# Shaping a nanobody against an ester cyclase

A methionine sits in a surface loop of this ester cyclase from Micrococcales, with a tryptophan on one side and a glycine on the other. Its flexible, greasy side chain is a natural thing for a binder to gather around, and our starting nanobody (VHH) does just that.

The target: MAESPSKGVVREFYARYPDLGAAVELFADGFVLHGPGGSVSTADDFQQTESVLIAAVPDARITVEEQIAEGEKVATRWSWRGTFQNSWMGLEPTGADIAFTAVVIDRVVDGRIEERWVEADVFGLMSKLGAIPPMQG

The starting nanobody: QVQLVESGGGLVQSGDSLRLSCTASGRTFNFYVMGWYRQAPGKRRELVADIANNGKTRYADSVKGRFTISRDNTKDTVYLQMNSLKPEDTAVYYCNAFDWAIFFIYWGKGTQVTVSS

Predicted starting complex, target first:
Amino acid sequence: MAESPSKGVVREFYARYPDLGAAVELFADGFVLHGPGGSVSTADDFQQTESVLIAAVPDARITVEEQIAEGEKVATRWSWRGTFQNSWMGLEPTGADIAFTAVVIDRVVDGRIEERWVEADVFGLMSKLGAIPPMQG
Amino acid sequence: QVQLVESGGGLVQSGDSLRLSCTASGRTFNFYVMGWYRQAPGKRRELVADIANNGKTRYADSVKGRFTISRDNTKDTVYLQMNSLKPEDTAVYYCNAFDWAIFFIYWGKGTQVTVSS
Repeated sequence: MAESPSKGVVREFYARYPDLGAAVELFADGFVLHGPGGSVSTADDFQQTESVLIAAVPDARITVEEQIAEGEKVATRWSWRGTFQNSWMGLEPTGADIAFTAVVIDRVVDGRIEERWVEADVFGLMSKLGAIPPMQG
Repeated sequence: QVQLVESGGGLVQSGDSLRLSCTASGRTFNFYVMGWYRQAPGKRRELVADIANNGKTRYADSVKGRFTISRDNTKDTVYLQMNSLKPEDTAVYYCNAFDWAIFFIYWGKGTQVTVSS
């Protein structure tokens, strides 16, 4: 059975992931990423952000757990894993295995990812990194 | 919705000083970490310095003793004082802000620093 072409584009993105230069070639010229808090990122912002994370976690990898497609949109549930080996955003490396999961929706048009929405288990990740202070009160 | 605006870049001579500023607008300036990164042509963007909300600082080895990062939370501004500049400090300098409440990095558009010998 042929898979949706849109699923194929998104799966290829994640297959390239450690190679950010190659992965971002699948973004459309006007690509926008919608993150938590109503944030919006360009393809360049995404590439630089991921580059900083990969520098801290050089063995980072993504496993696509499942995908669902309807029309132009593809929802991908994935897991991300690696070893926290170098400083990241003021946090000291612990050498710990870290992992978190996300559901990402991509809108794919003409073989390119035009728009991305990210929902990630940020609390789980921050707990694993030791970055969450106890809440007072 | 946080916007970061860098300023203070320019062309200077080896040994000169520059002070970069980065002002945040939008959400409150309560991010845990503000930082300066730089990118020279053909190279990856690299950390220069960062500063946590509690004032703790960190520097790349290549700039220790020459550069100082500081923040003024009342003006939502982070600064990079760059002393004893060298040609190898030539790069576009980017401010960033890490909002760990939503695990997100905001990037500025960058300011060019050029150090001639």

Residues are numbered straight along each chain, not by antibody convention. Every structure and every verdict on binding here comes from computation, and none from an experiment.

The methionine is the target's Met89. Nearby lie a helix carrying Gln48, Thr49 and Val52, a strand from Ser39 to Ser41, and a nonpolar helical patch of Val122, Leu125 and Met126. Each round makes swaps in the template, the best nanobody so far, and is judged against it.

## 1. p.Phe98Tyr + p.Phe103Met + p.Ile105Ser

All three swaps fall in CDR3. Phe98 rests on the target's Trp88 and Met89, Phe103 on Trp88 and the helical patch, and Ile105 on Thr49 and Met89.

The variant comes out behind in the prediction, with no reliable pose. Adding hydroxyls and removing a ring probably suits this oily surface poorly, though no single swap can be blamed.

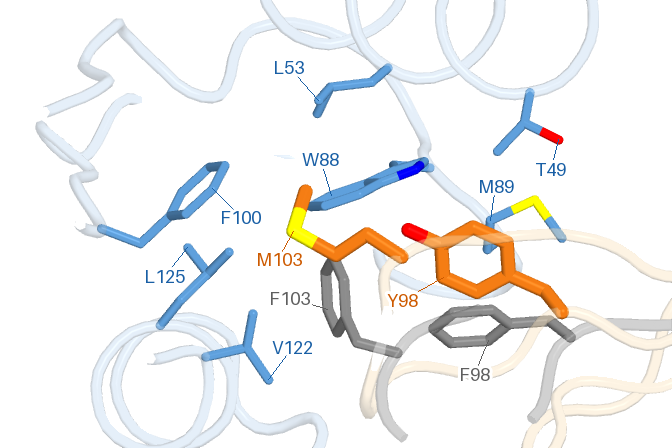
The p.Phe103Met and p.Phe98Tyr swaps near target Trp88, Met89, Val122 and Leu125, with old side chains gray, new ones orange and target residues blue. The close-ups each come from a single predicted structure, whose polar contacts are dashed; only those that persist from model to model count as bonds in the text.

## 2. p.Ala52Arg + p.Arg58Val

In CDR2, Ala52 makes no lasting contact, while Arg58 hydrogen-bonds to the target's Ser87 and forms a salt bridge with its Glu92.

The predicted effect is positive, and this becomes the template. Arg52 hydrogen-bonds to the backbone of target Gly90, Val58 only grazes Ser87, and the binder's Ile105 slips off Thr49. Reaching the loop's backbone may be worth more than an exposed salt bridge, but the swaps share the credit.

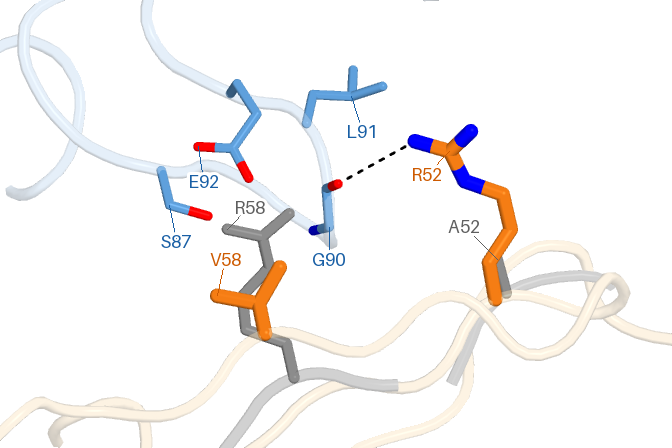
The p.Arg58Val and p.Ala52Arg swaps beside target Ser87, Gly90, Leu91 and Glu92.

## 3. p.Phe104Lys

Phe104, in CDR3, lies against Ser39 on the target's strand.

Lysine gives a better predicted binder and is carried forward. It keeps the Ser39 contact and adds hydrogen bonds to Ser41 and the Val40 backbone. Elsewhere, the binder's Tyr37 meets Met89, Phe98 reaches Met126 and Ile105 returns to Thr49. This polar strand seems to prefer a hydrogen-bond donor to a ring.

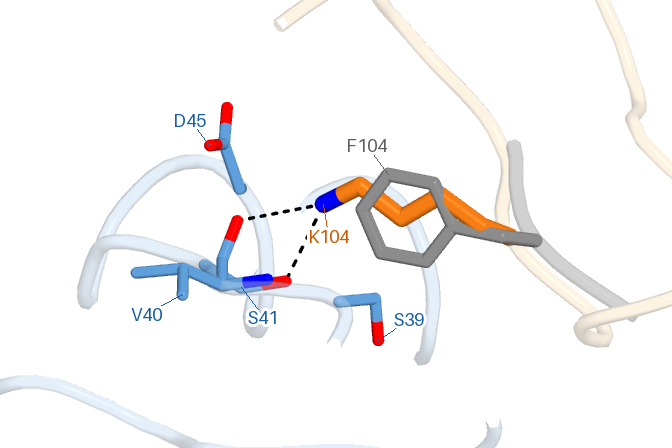
The p.Phe104Lys swap alongside target Ser39, Val40 and Ser41.

## 4. p.Asp50Asn + p.Ile102Phe + p.Phe103Arg

Asp50, in CDR2, hydrogen-bonds to the backbone of target Gly90. In CDR3, Ile102 touches the target's Gly37, and Phe103 nestles against Trp88, Val122, Leu125 and Met126.

This design falls far behind in the prediction and finds no convincing placement. A charged arginine in the nonpolar patch is a plausible culprit, as is the altered hydrogen bonding at position 50.

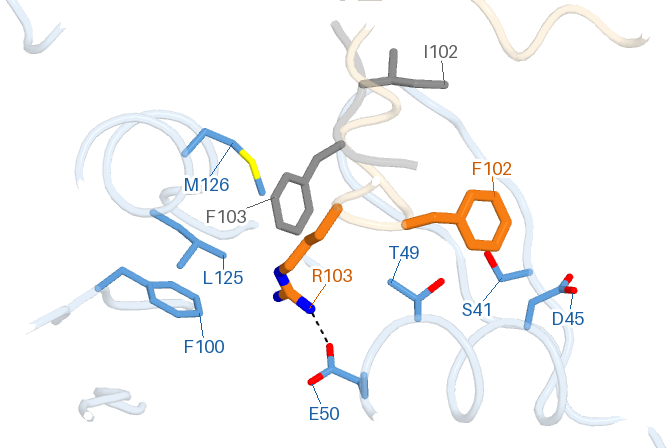
The p.Phe103Arg and p.Ile102Phe swaps, with target residues including Thr49, Leu125 and Met126.

## 5. p.Trp100Glu + p.Ile102Glu + p.Ile105Leu

The binder's Trp100 spreads over target Met126, Ala131, Ile132 and Pro133. Ile102 sits by Gly37, and Ile105 by Thr49 and Met89.

The trio comes out ahead in the prediction and forms the new template. Glu100 retains only Met126, Glu102 brushes Pro36, and Leu105 keeps both of isoleucine's partners. In CDR2, Asp50 settles against Met89 and Gly90, and Arg52 moves its backbone hydrogen bond from Gly90 to Met89, while framework Tyr37 leaves Met89. The tryptophan's broad contact appears dispensable. A closer fit at the loop may explain the gain, but which swap drives it is unresolved.

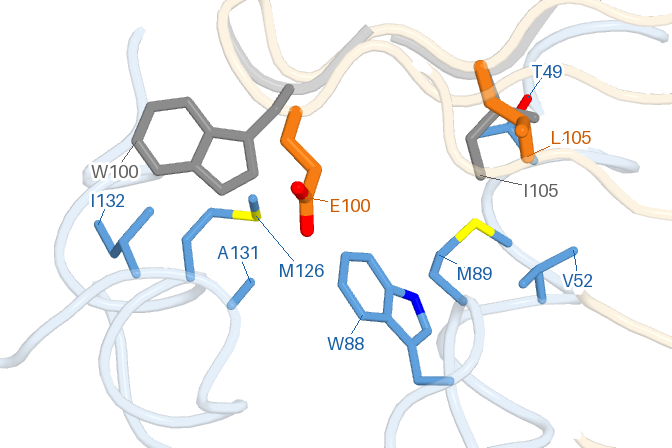
The p.Trp100Glu and p.Ile105Leu swaps among target Thr49, Met89, Met126, Ala131 and Ile132.

## 6. p.Arg52Leu + p.Phe98Asp + p.Leu105Ile

Arg52 bonds to the target's Met89 backbone and lies along Gly90 and Leu91. Phe98 touches Trp88, Met89 and Met126, and Leu105 touches Thr49 and Met89.

The result is a much poorer predicted binder, without a trustworthy pose. Isoleucine has already served at position 105, so suspicion falls more on the others, especially an aspartate whose charge would be costly to bury among nonpolar residues.

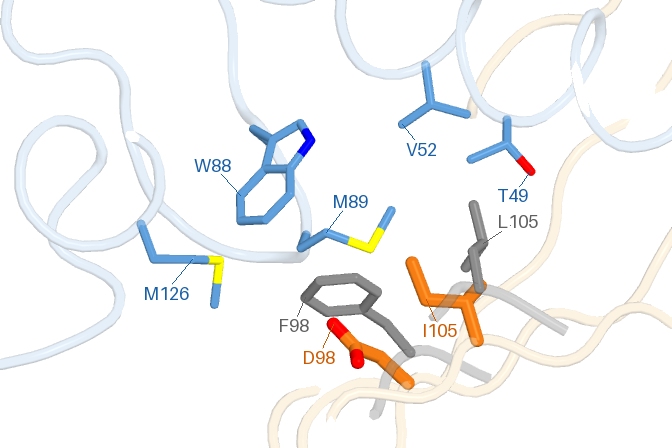
The p.Leu105Ile and p.Phe98Asp swaps, laid onto the template's pose near target Thr49, Trp88, Met89 and Met126.

## 7. p.Val33Ser + p.Asn96Arg + p.Phe98Tyr

Val33 of CDR1 leans on target Met89. In CDR3, Asn96 has no regular partner on the target, while Phe98 spans Trp88, Met89 and Met126.

The predicted effect is strongly negative, and the docking is too uncertain to read. Serine and tyrosine would both make the methionine's surroundings more polar, and a bulky arginine might disturb the base of CDR3.

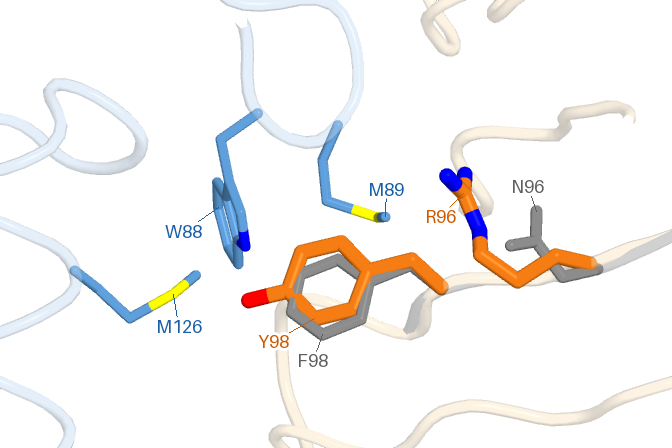
The p.Phe98Tyr and p.Asn96Arg swaps, laid onto the template's pose by target Trp88, Met89 and Met126.

## 8. p.Lys56Arg

Lys56, in CDR2, just skims the target's Gly90 and Glu92.

The prediction is about level, so lysine stays. Arginine skims the same residues and Leu91 too. Trading one long cation for another at the rim probably changes little.

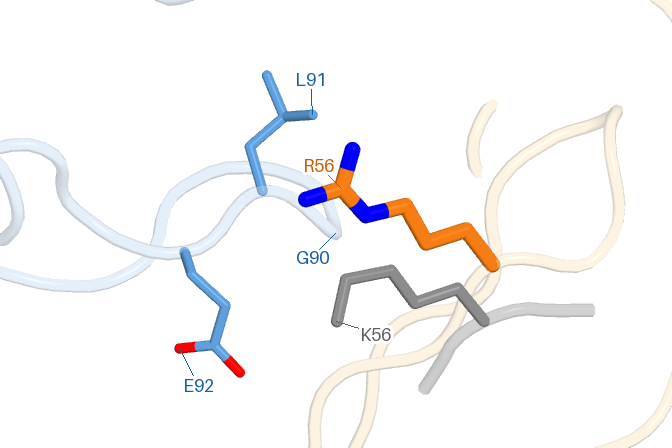
The p.Lys56Arg swap near target Gly90, Leu91 and Glu92.

## 9. p.Arg52Leu + p.Asn96Thr

Arg52 holds the target's Met89 backbone and flanks Gly90 and Leu91, whereas Asn96 stays clear of the target.

The predicted effect is neutral, and the template is kept. Leu52 touches only Gly90, and Thr96 remains out of contact. The binder's Lys56 picks up a hydrogen bond to the Gly90 backbone, which may make up for the one arginine provided.

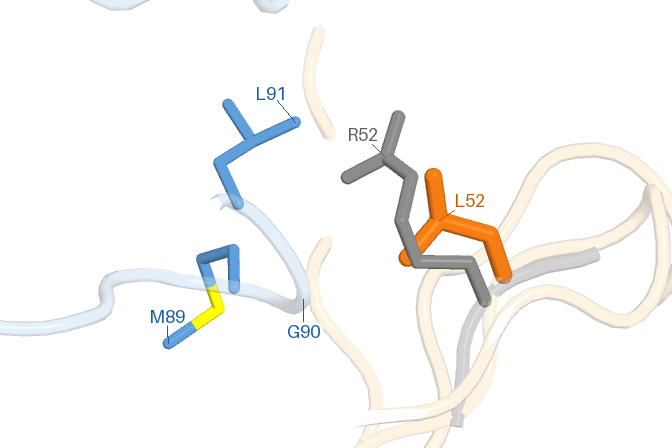
The p.Arg52Leu swap beside target Met89, Gly90 and Leu91.

## 10. p.Arg52Leu + p.Phe98Tyr

Arg52 runs along the target's loop from Met89 to Leu91, and Phe98 sits against Trp88, Met89 and Met126.

This pair comes out behind in the prediction. Leu52 again touches Gly90, but Tyr98 keeps only Trp88. The binder's Glu100 also loses Met126, and Phe103 loses Trp88 and Leu125. Since leucine was tolerated in round 9, tyrosine is the likelier cause, its hydroxyl perhaps unsettling the nonpolar cluster.

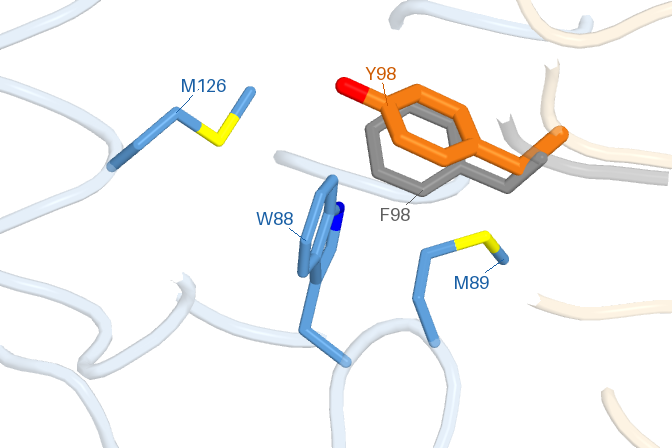
The p.Phe98Tyr swap with target Trp88, Met89 and Met126.

## 11. p.Arg52His

Here the only change is to Arg52, with its hydrogen bond to target Met89 and its contacts with Gly90 and Leu91.

Histidine makes a far poorer predicted binder. It touches Leu91 alone and forms no backbone bond. Losing that bond cannot be the whole story, since leucine lacks it too. A rigid polar ring may fit against Gly90 less well than either aliphatic chain.

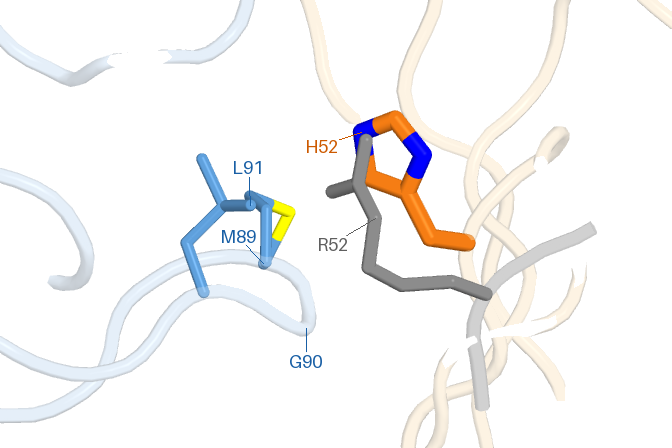
The p.Arg52His swap next to target Met89, Gly90 and Leu91.

## 12. p.Phe31Leu

Phe31 belongs to CDR1 and has no consistent contact with the target.

Predicted binding is essentially unchanged, and phenylalanine is retained. Leucine is equally out of reach, which probably explains the indifference.

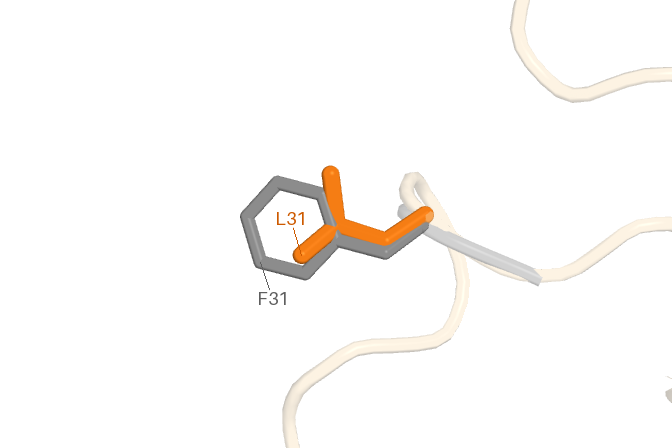
The p.Phe31Leu swap, with no target residue close enough to draw.

## 13. p.Asn53Arg

Asn53 follows Arg52 in CDR2 but does not itself engage the target.

In the prediction, this variant lands behind the template. Arg53 finds no partner either, so the contacts do not explain the loss.

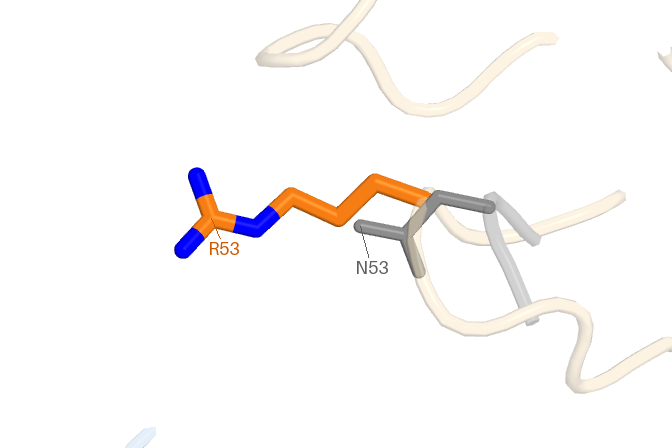
The p.Asn53Arg swap, with no target residue near enough to be shown.

## 14. p.Asp50Phe + p.Val58Gly + p.Leu105Pro

Asp50 presses against target Met89 and Gly90 and bonds to the latter's backbone. Val58 now touches Gly90 as well, and Leu105 meets Thr49 and Met89.

The predicted effect is heavily negative, and no dependable pose emerges. Any of the swaps could be responsible: phenylalanine cannot make the hydrogen bond, glycine gives up a side chain, and proline constrains the CDR3 backbone.

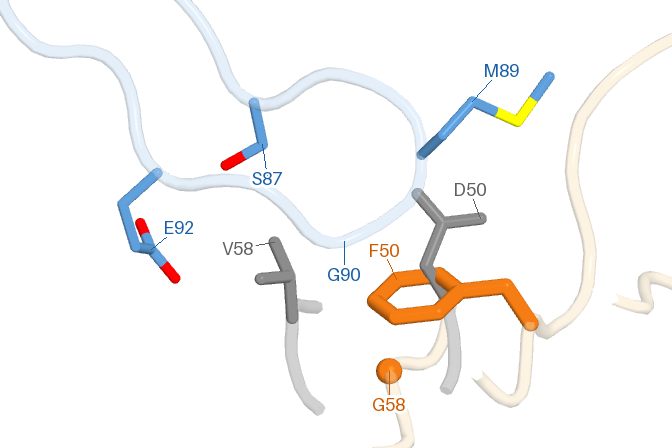
The p.Asp50Phe and p.Val58Gly swaps around target Ser87, Met89, Gly90 and Glu92.

## 15. p.Asp50Asn

An amide replaces the carboxylate of Asp50, which fits against target Met89 and Gly90 and hydrogen-bonds to the Gly90 backbone.

The variant comes out far behind in the prediction. Asn50 loses the bond and only grazes both residues, while the binder's Arg52 lets go of Gly90. The two side chains are nearly the same size, so the carboxylate itself seems to matter, probably as the stronger acceptor for a backbone NH. This swap may also have contributed in round 4.

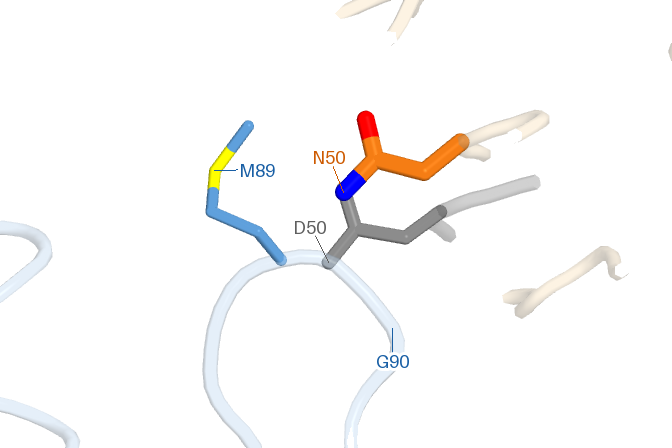
The p.Asp50Asn swap against target Met89 and Gly90.

## What this target wants

The best design is the template from round 5: QVQLVESGGGLVQSGDSLRLSCTASGRTFNFYVMGWYRQAPGKRRELVADIRNNGKTVYADSVKGRFTISRDNTKDTVYLQMNSLKPEDTAVYYCNAFDEAEFKLYWGKGTQVTVSS

It carries p.Ala52Arg + p.Arg58Val + p.Trp100Glu + p.Ile102Glu + p.Phe104Lys + p.Ile105Leu. It is a far better predicted binder than the start, with a confidently modelled interface.

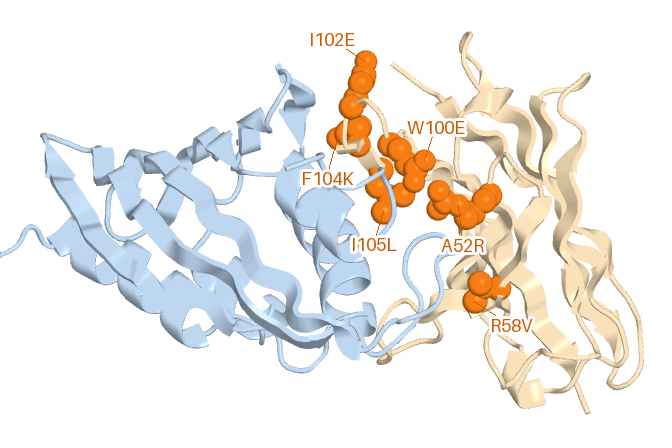
The final complex, with the target pale blue, the binder pale orange and side chains that differ from the start as orange spheres.

The predictions favor nonpolar side chains around the target's Trp88, Met89 and helical patch: the binder's Val33, Phe98, Phe103 and Leu105. Framework Tyr37, Arg45 and Trp107, never varied, cover the helix from Gln48 to Val52.

Against the target's exposed backbone, they favor specific polar partners. Aspartate at binder position 50 and lysine at 104 have the clearest support, each from a single swap. Arginine suits position 52, with valine at 58, although leucine at 52 passes in one combination. Binder positions 31 and 56 accept conservative changes, and 100 and 102 accommodate glutamate.

The predictions argue against asparagine at binder position 50, histidine at 52 and arginine at 53. On evidence from combined swaps only, they also discourage bringing hydroxyls or charges into the nonpolar cluster, including even tyrosine at 98.